# Designing a minibinder against a bacterial CdiA-CT RNase A domain

The target was a bacterial CdiA-CT RNase A domain-containing protein from Gammaproteobacteria.

Target sequence: MIDRHVGKTEAELVDRVSAGNTKIASTFTDRATAQAVTSKAIDSNRSKIRDYLSGSQKGYLELDYKSPDAIGISVIRGSASAVPATNVRIIIARDFSMPEGYKIITGYPMP

Starting binder sequence: MDELEKFLEGMDIEDEETIEENAKEFAKMIRALKKKGKISEEEYIKEFAGYYPSPLREDAEKYLRKFLS

Backbone model:
């Protein structure tokens, strides 16, 4: 899932939204950017993660982070051109086999 | 249940076009569990929807309730 959001071209994102599977397609500029901003998103949501891991919530946890700079682009279905993305959403799952107690399911930029 | 968990973890939670079919299939699994014994449908509904990010979570819950009604 994360690989679909790293280092993609605008044309690849346009193809994805045109196929009808999603209304928006996004990509981080590159893997280094994705890794750095994911770490920042985790760090800024520590309390939310702690509560999720110690609670009984089923399913995944949704984390949001706003970067001060654009960290990728998004293409919106029906739009002619990509827009810069400064928001990041990370999806995690409880996984007690991991040292952190969770694993990252996916992550993507948002405008 | 390992089978339900594998299904839920196999869903493409970013693919809006598959939400309805995933809900339909998960509803079949819930109905099979009901035939085997008493279950909490509401807990399974919340679990299914909880795998999807916002705003898709609401659509997922709506579809699943529709197929269970």
């Amino acid at each position: 899932m994360i690989d679909r959001h790293v280092g993609k071209t605008e044309a690849e994102l346009v193809d994805r939204v045109s196929a009808g599977n999603t209304k928006i397609a996004s990509t981080f500029t590159d893997r280094a950017t994705a890794q750095a901003v994911t770490s920042k998103a985790i760090d800024s949501n520590r309390s939310k993660i702690r509560d999720y891991l110690s609670g009984s919530q089923k399913g995944y946890l949704e984390l949001d982070y706003k970067s001060p700079d654009a960290i990728g682009i998004s293409v919106i279905r029906g739009s002619a051109s990509a827009v810069p993305a400064t928001n990041v959403r990370i999806i995690i799952a409880r996984d007690f086999s991991m040292p952190e107690g969770y694993k990252i399911i996916t992550g993507y930029p948002m405008p | 249940m390992d089978e339900l968990e594998k299904f839920l973890e196999g869903m493409d939670i970013e693919d809006e076009e598959t939400i309805e079919e995933n809900a339909k299939e998960f509803a079949k699994m819930i109905r099979a569990l009901k035939k085997k014994g008493k279950i909490s449908e509401e807990e399974y509904i919340k679990e299914f929807a909880g795998y999807y990010p916002s705003p898709l979570r609401e659509d997922a819950e709506k579809y699943l309730r529709k197929f269970l009604s």

Every structure and binding outcome described here was predicted by computer, and none was measured.

Variant 1. The binder was changed by T18S and G50L, and what followed was better predicted binding. Binder position 18, in helix 2, had no lasting contact with the target in either form. In helix 3, L50 kept the glycine's backbone hydrogen bond to target Y60 and added packing against target K58, whose long hydrocarbon stem suits a leucine. Binder I13 and P53 also gained contact with target I91. G50L looked the likelier contributor, though the mutations came together, and both were carried forward.

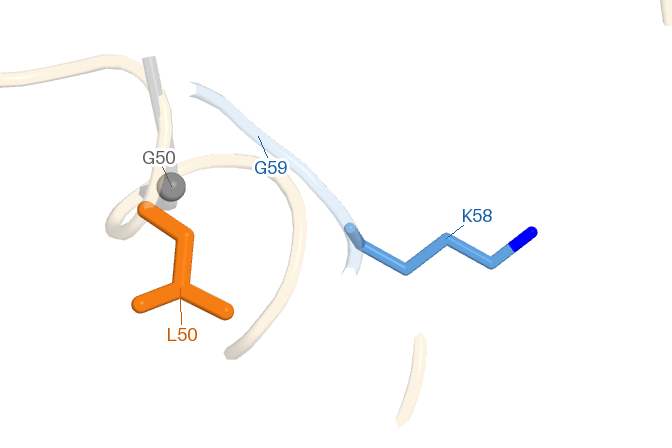
G50L beside target K58 and G59, with the old side chain in gray, the new one in orange and target residues in blue. Only one of the repeated predictions is pictured each time, with dashes for its possible hydrogen bonds; only those that persist from model to model count as bonds in the text.

Variant 2. When L56F was introduced into the new best design, binding was predicted to weaken. Neither side chain at this helix 4 position held a contact with the target, but binder P53 lost its packing against target I91. The larger ring may have disturbed the neighboring loop. The leucine stayed.

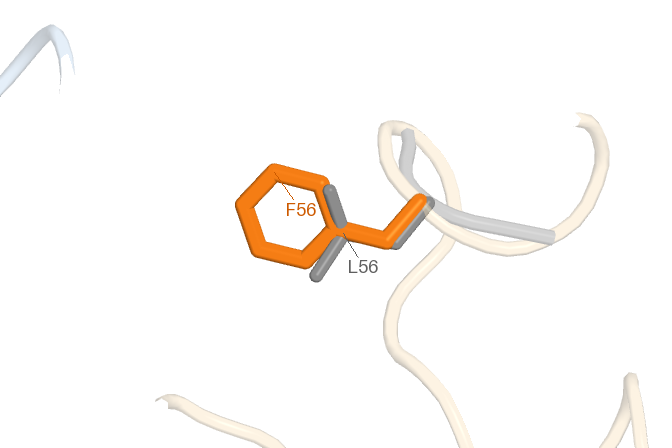
L56F, with no target residue near enough to be drawn.

Variant 3. Under E17L, the modelled interaction was strongly disfavored. Binder E17, in helix 2, had rested against G20 and N21 in a target loop, and with leucine there the binder could no longer be placed reliably. Exposed backbone and an asparagine make a polar surface, which plausibly suited glutamate better than a purely hydrophobic side chain. The mutation was dropped.

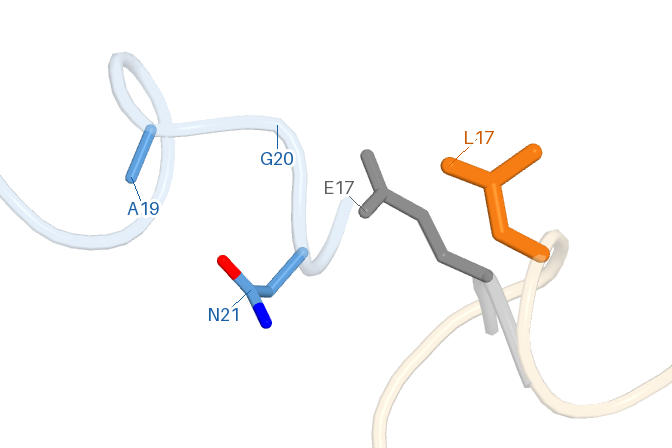
E17L laid onto the earlier design's pose, near target A19, G20 and N21.

Variant 4. Together, E9I and Y51M were highly unfavorable for predicted binding. Binder E9, in a loop, had only grazed target Y60, while binder Y51, in helix 3, had lain against target G59 and Y60. The variant had no convincing bound arrangement. Losing the tyrosine's broad, flat ring was a plausible cause, but the two effects could not be separated. Neither mutation was kept.

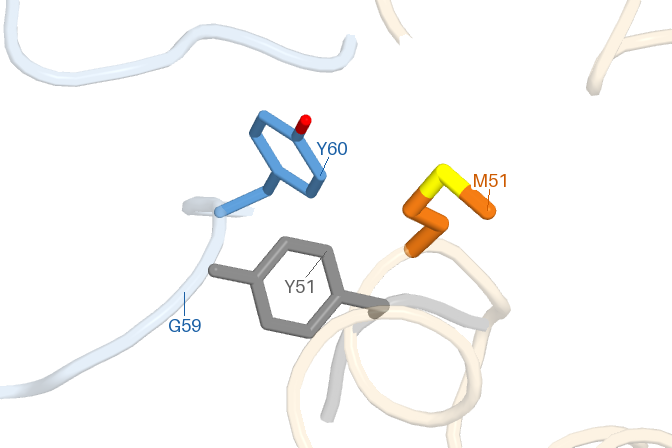
Y51M beside target G59 and Y60.

Variant 5. Next came D12E, and the predicted call was sharply reduced binding. Binder D12, in the loop before helix 2, had formed a salt bridge with target R4. Glutamate carries the same charge and is only one methylene group longer, yet the binder's position on the target became uncertain. This suggested that the loop depended on aspartate's particular reach or shape, so that charge alone was not enough. D12 remained.

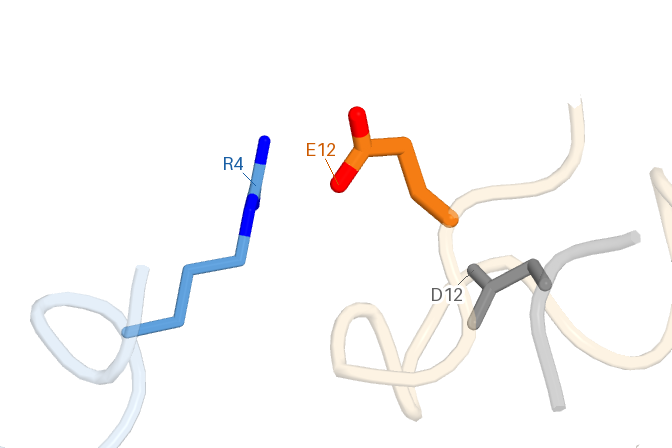
D12E beside target R4.

Variant 6. The L8F variant's predicted affinity rose above that of the best design so far. This helix 1 position only brushed target Y60, whether as leucine or phenylalanine, so its own contacts did not explain the gain. Elsewhere, binder E14 recovered a contact with target Y108 seen in the starting design. The larger side chain may have helped settle the nearby binding loop. L8F was carried forward with T18S and G50L.

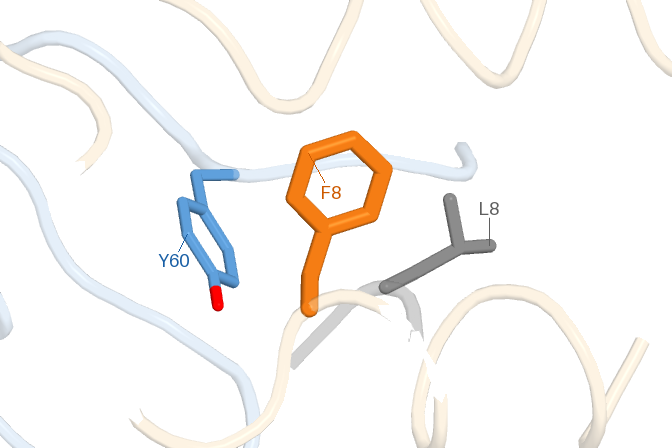
L8F near target Y60.

Variant 7. The binder was changed by L50G, restoring the original residue, and the result was a large loss of predicted binding. Binder L50 had leaned on target K58 while its backbone bonded to target Y60. Without that side chain, no dependable complex emerged. Glycine offers little to pack with and makes a backbone more flexible, and either could have mattered. This supported a role for leucine in the first variant's gain, although the binder now also carried F8. L50 stayed.

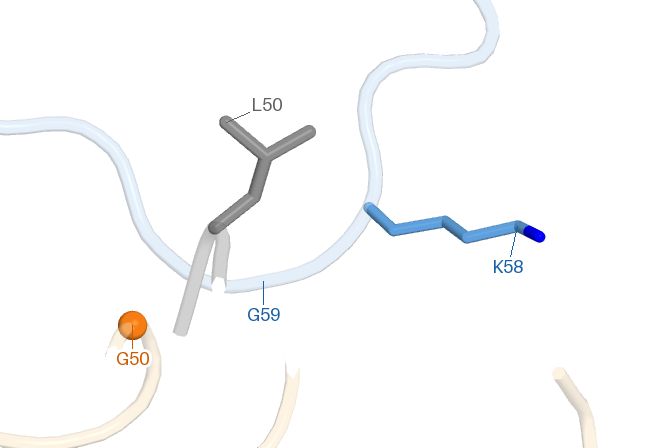
L50G beside target K58 and G59.

Variant 8. When I19P and S40D were introduced, binding was predicted to weaken greatly. Neither binder I19, in helix 2, nor binder S40, in a loop, had been in regular contact with the target, yet the variant could not be positioned with confidence. Direct contacts offered no explanation. Proline lacks the backbone hydrogen that a helix uses for bonding and may have distorted the fold, though S40D could also have contributed. Both were discarded.

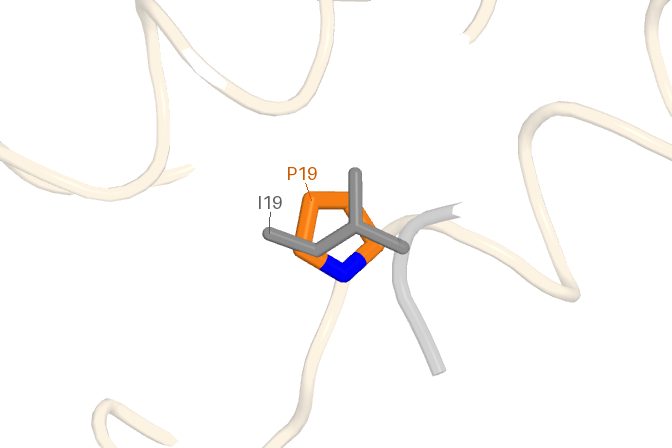
I19P, with no target residue close enough to show.

Variant 9. Under I13E, the computed interaction was heavily disfavored. From its loop, binder I13 had nestled against target Y60, I91 and I105, a hydrophobic patch well matched to isoleucine. With glutamate, the binding mode was no longer clear. Burying a carboxylate there would strip away its water without supplying an opposite charge, which probably accounted for the loss. I13 was retained.

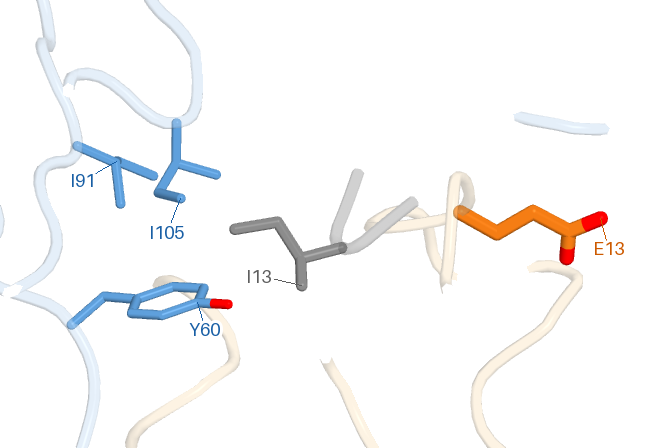
I13E laid onto the earlier design's pose, with target Y60, I91 and I105.

Variant 10. The pair D15S and Y51L was very unfavorable for predicted binding. Binder D15, a loop residue, had made only glancing contact with target N21, whereas binder Y51 had covered target G59 and Y60. No trustworthy placement was found afterward. Both variants that removed the ring at position 51 had now fared badly, hinting that hydrophobicity alone was insufficient there, but each carried a second mutation. This pair was also set aside.

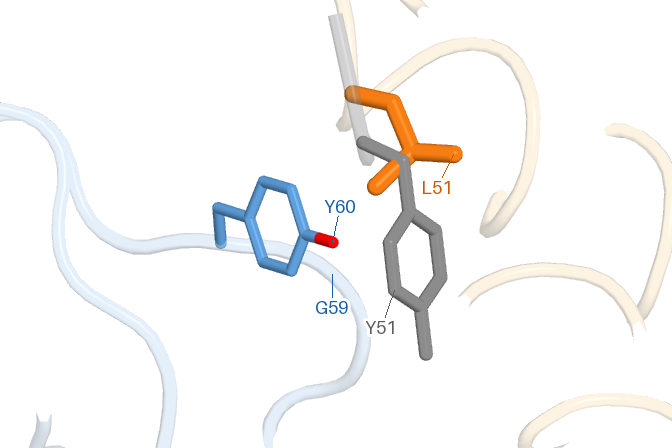
Y51L laid onto the earlier design's pose, with target G59 and Y60.

Variant 11. For P55E, the predicted call was enhanced binding. Binder P55, in helix 4, had only skimmed target E62 and R89. The glutamate formed a salt bridge with R89, although it also came close to the like charge of E62. Meanwhile, binder R57 gained a salt bridge with target E62. The new attractions apparently outweighed the repulsion, giving the target's neighboring acid and base a partner each. P55E joined L8F, T18S and G50L in the best design so far.

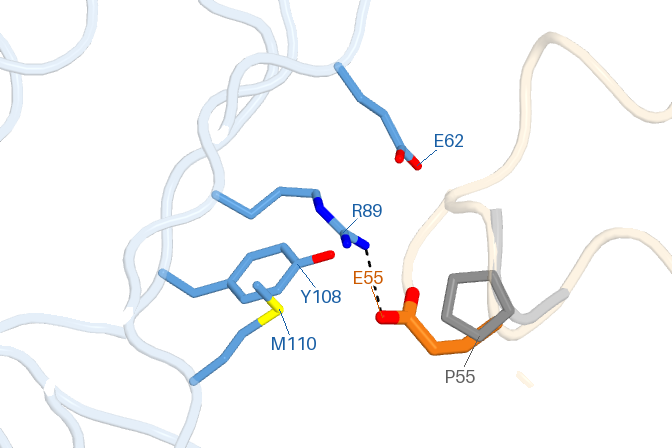
P55E among target E62, R89, Y108 and M110.

Variant 12. The L50N variant's expected affinity sank below that of the best design so far. Binder N50 preserved the backbone hydrogen bond with target Y60, but traded leucine's packing against target K58 for a hydrogen bond to that residue's backbone. The salt bridge between binder R57 and target E62 also disappeared. Taken with the glycine result, this suggested that nonpolar bulk was worth more here than an extra polar bond. Leucine was kept.

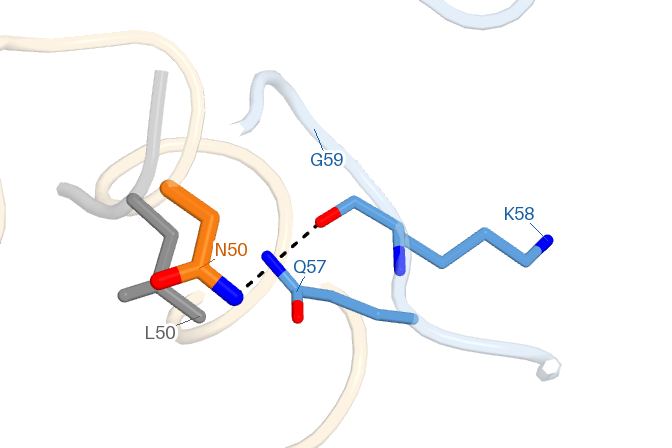
L50N beside target Q57, K58 and G59.

Variant 13. The binder was changed by E16Q, and predicted binding was impaired. In helix 2, binder E16 had shared a backbone hydrogen bond with target N21, rested on T22 and hydrogen-bonded to the backbone of K23. Glutamine kept the N21 bond, but lost the T22 contact and merely lay against K23. A charged carboxylate generally accepts hydrogen bonds more strongly than a neutral amide, which may be why it suited this target loop. E16 stayed.

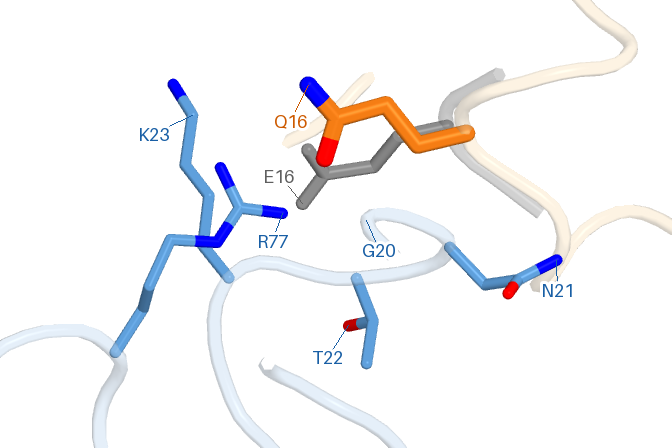
E16Q with target G20, N21, T22, K23 and R77.

Variant 14. With D12S and E47T introduced, binding was predicted to become much weaker. Binder S12 lost the aspartate's salt bridge to target R4, while binder T47, in helix 3, still touched target K58 as the glutamate had. Binder D15 took up a bridge to R4, and binder E55 gained a hydrogen bond to target Y108. However, binder I13, E14 and E17 lost their packing against target I91, Y108 and G20, respectively. Those losses clustered near position 12, making D12S the stronger suspect. Neither mutation was adopted.

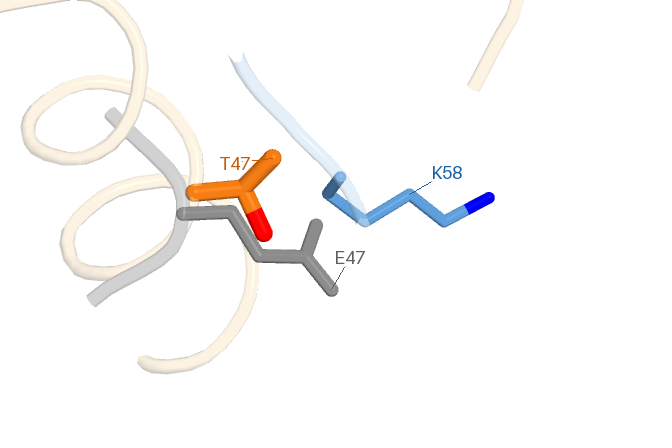
E47T beside target K58.

Variant 15. Under E47G, the modelled interaction was essentially unaffected. Binder E47 had lain against target K58, and glycine gave up that contact at no evident cost. The side chain therefore seemed dispensable, which strengthened the suspicion that D12S had driven the previous result. With nothing gained, the best design so far kept E47.

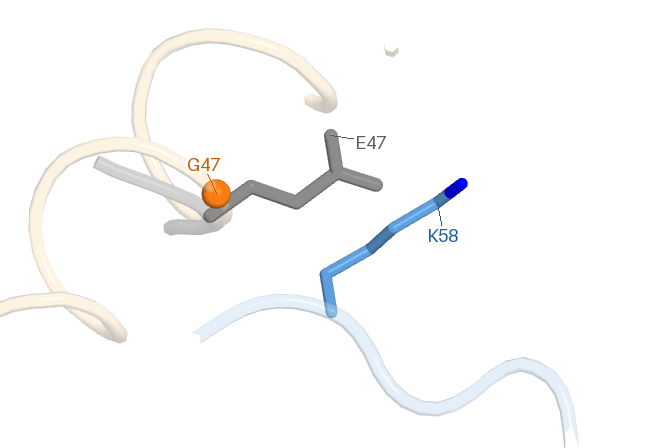
E47G beside target K58.

Variant 16. E17Y was strongly unfavorable for predicted binding. The tyrosine still met target N21 but lost the glutamate's contact with G20. Farther away, binder E14 stopped packing against target Y108 and binder R57 lost its bridge to target E62, although binder E47 gained one to target K58. Since leucine had also done poorly at position 17, the site appeared to prefer a flexible, charged side chain to a more hydrophobic one. E17 was retained.

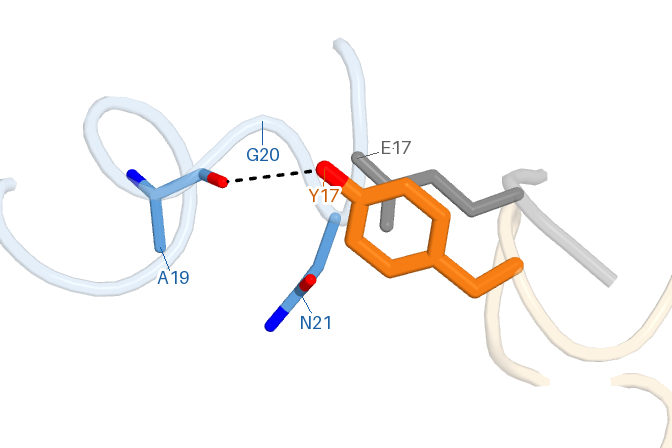
E17Y near target A19, G20 and N21.

Variant 17. The predicted call for D12N with E16N was greatly reduced binding. Binder N12 lost the salt bridge to target R4, and the shorter N16 only brushed target N21 and T22, without the glutamate's hydrogen bonds. Binder I13 slipped off target I91, and binder E14 lost both its hydrogen bond and its packing with target H5. A new salt bridge from binder E47 to target K58 and a hydrogen bond from binder E55 to target Y108 did not compensate. Either lost carboxylate could have been responsible, and both mutations were rejected.

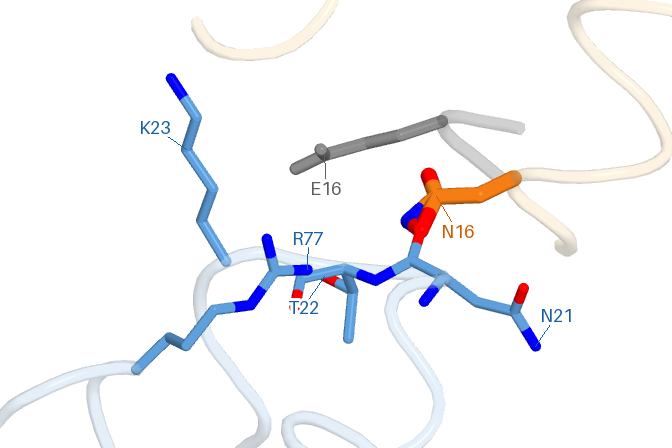
E16N with target N21, T22, K23 and R77.

The best design overall was variant 11, carrying L8F, T18S, G50L and P55E. Its predicted binding was far better than the starting design's, and its interface was modelled with confidence.

Final binder sequence: MDELEKFFEGMDIEDEESIEENAKEFAKMIRALKKKGKISEEEYIKEFALYYPSELREDAEKYLRKFLS

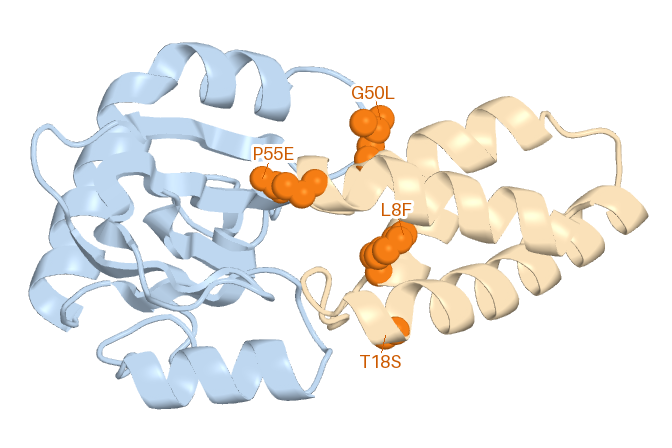
The whole final complex, with the target in pale blue, the binder in pale orange and the side chains that differ from the start as orange spheres.

Against this target, the predictions favored an acidic binder segment built around a hydrophobic anchor. Binder I13 sat on target Y60, I91 and I105, flanked by D12 and E14, which both paired with target R4. E14, never mutated, also reached target H5, T106 and Y108. Aspartate did best at position 12, and glutamates did best at 16 and 17, against the target loop from G20 to K23.

A second binder segment completed the interface. Here the predictions favored leucine at 50 against target K58, with a backbone bond to target Y60, and probably an aromatic ring at 51. Binder P53 met target I91, glutamate at 55 paired with target R89, and binder S54 and R57 engaged target E62. Phenylalanine at 8 seemed to help indirectly, while the side chain at 47 mattered little.

The predictions argued against putting a negative charge at binder position 13, lengthening or neutralizing D12, neutralizing E16, making 17 more hydrophobic, or replacing L50 with something small or polar. They also counseled care away from the interface, where extra bulk at 56 weakened predicted binding and a proline in helix 2 may have done the same.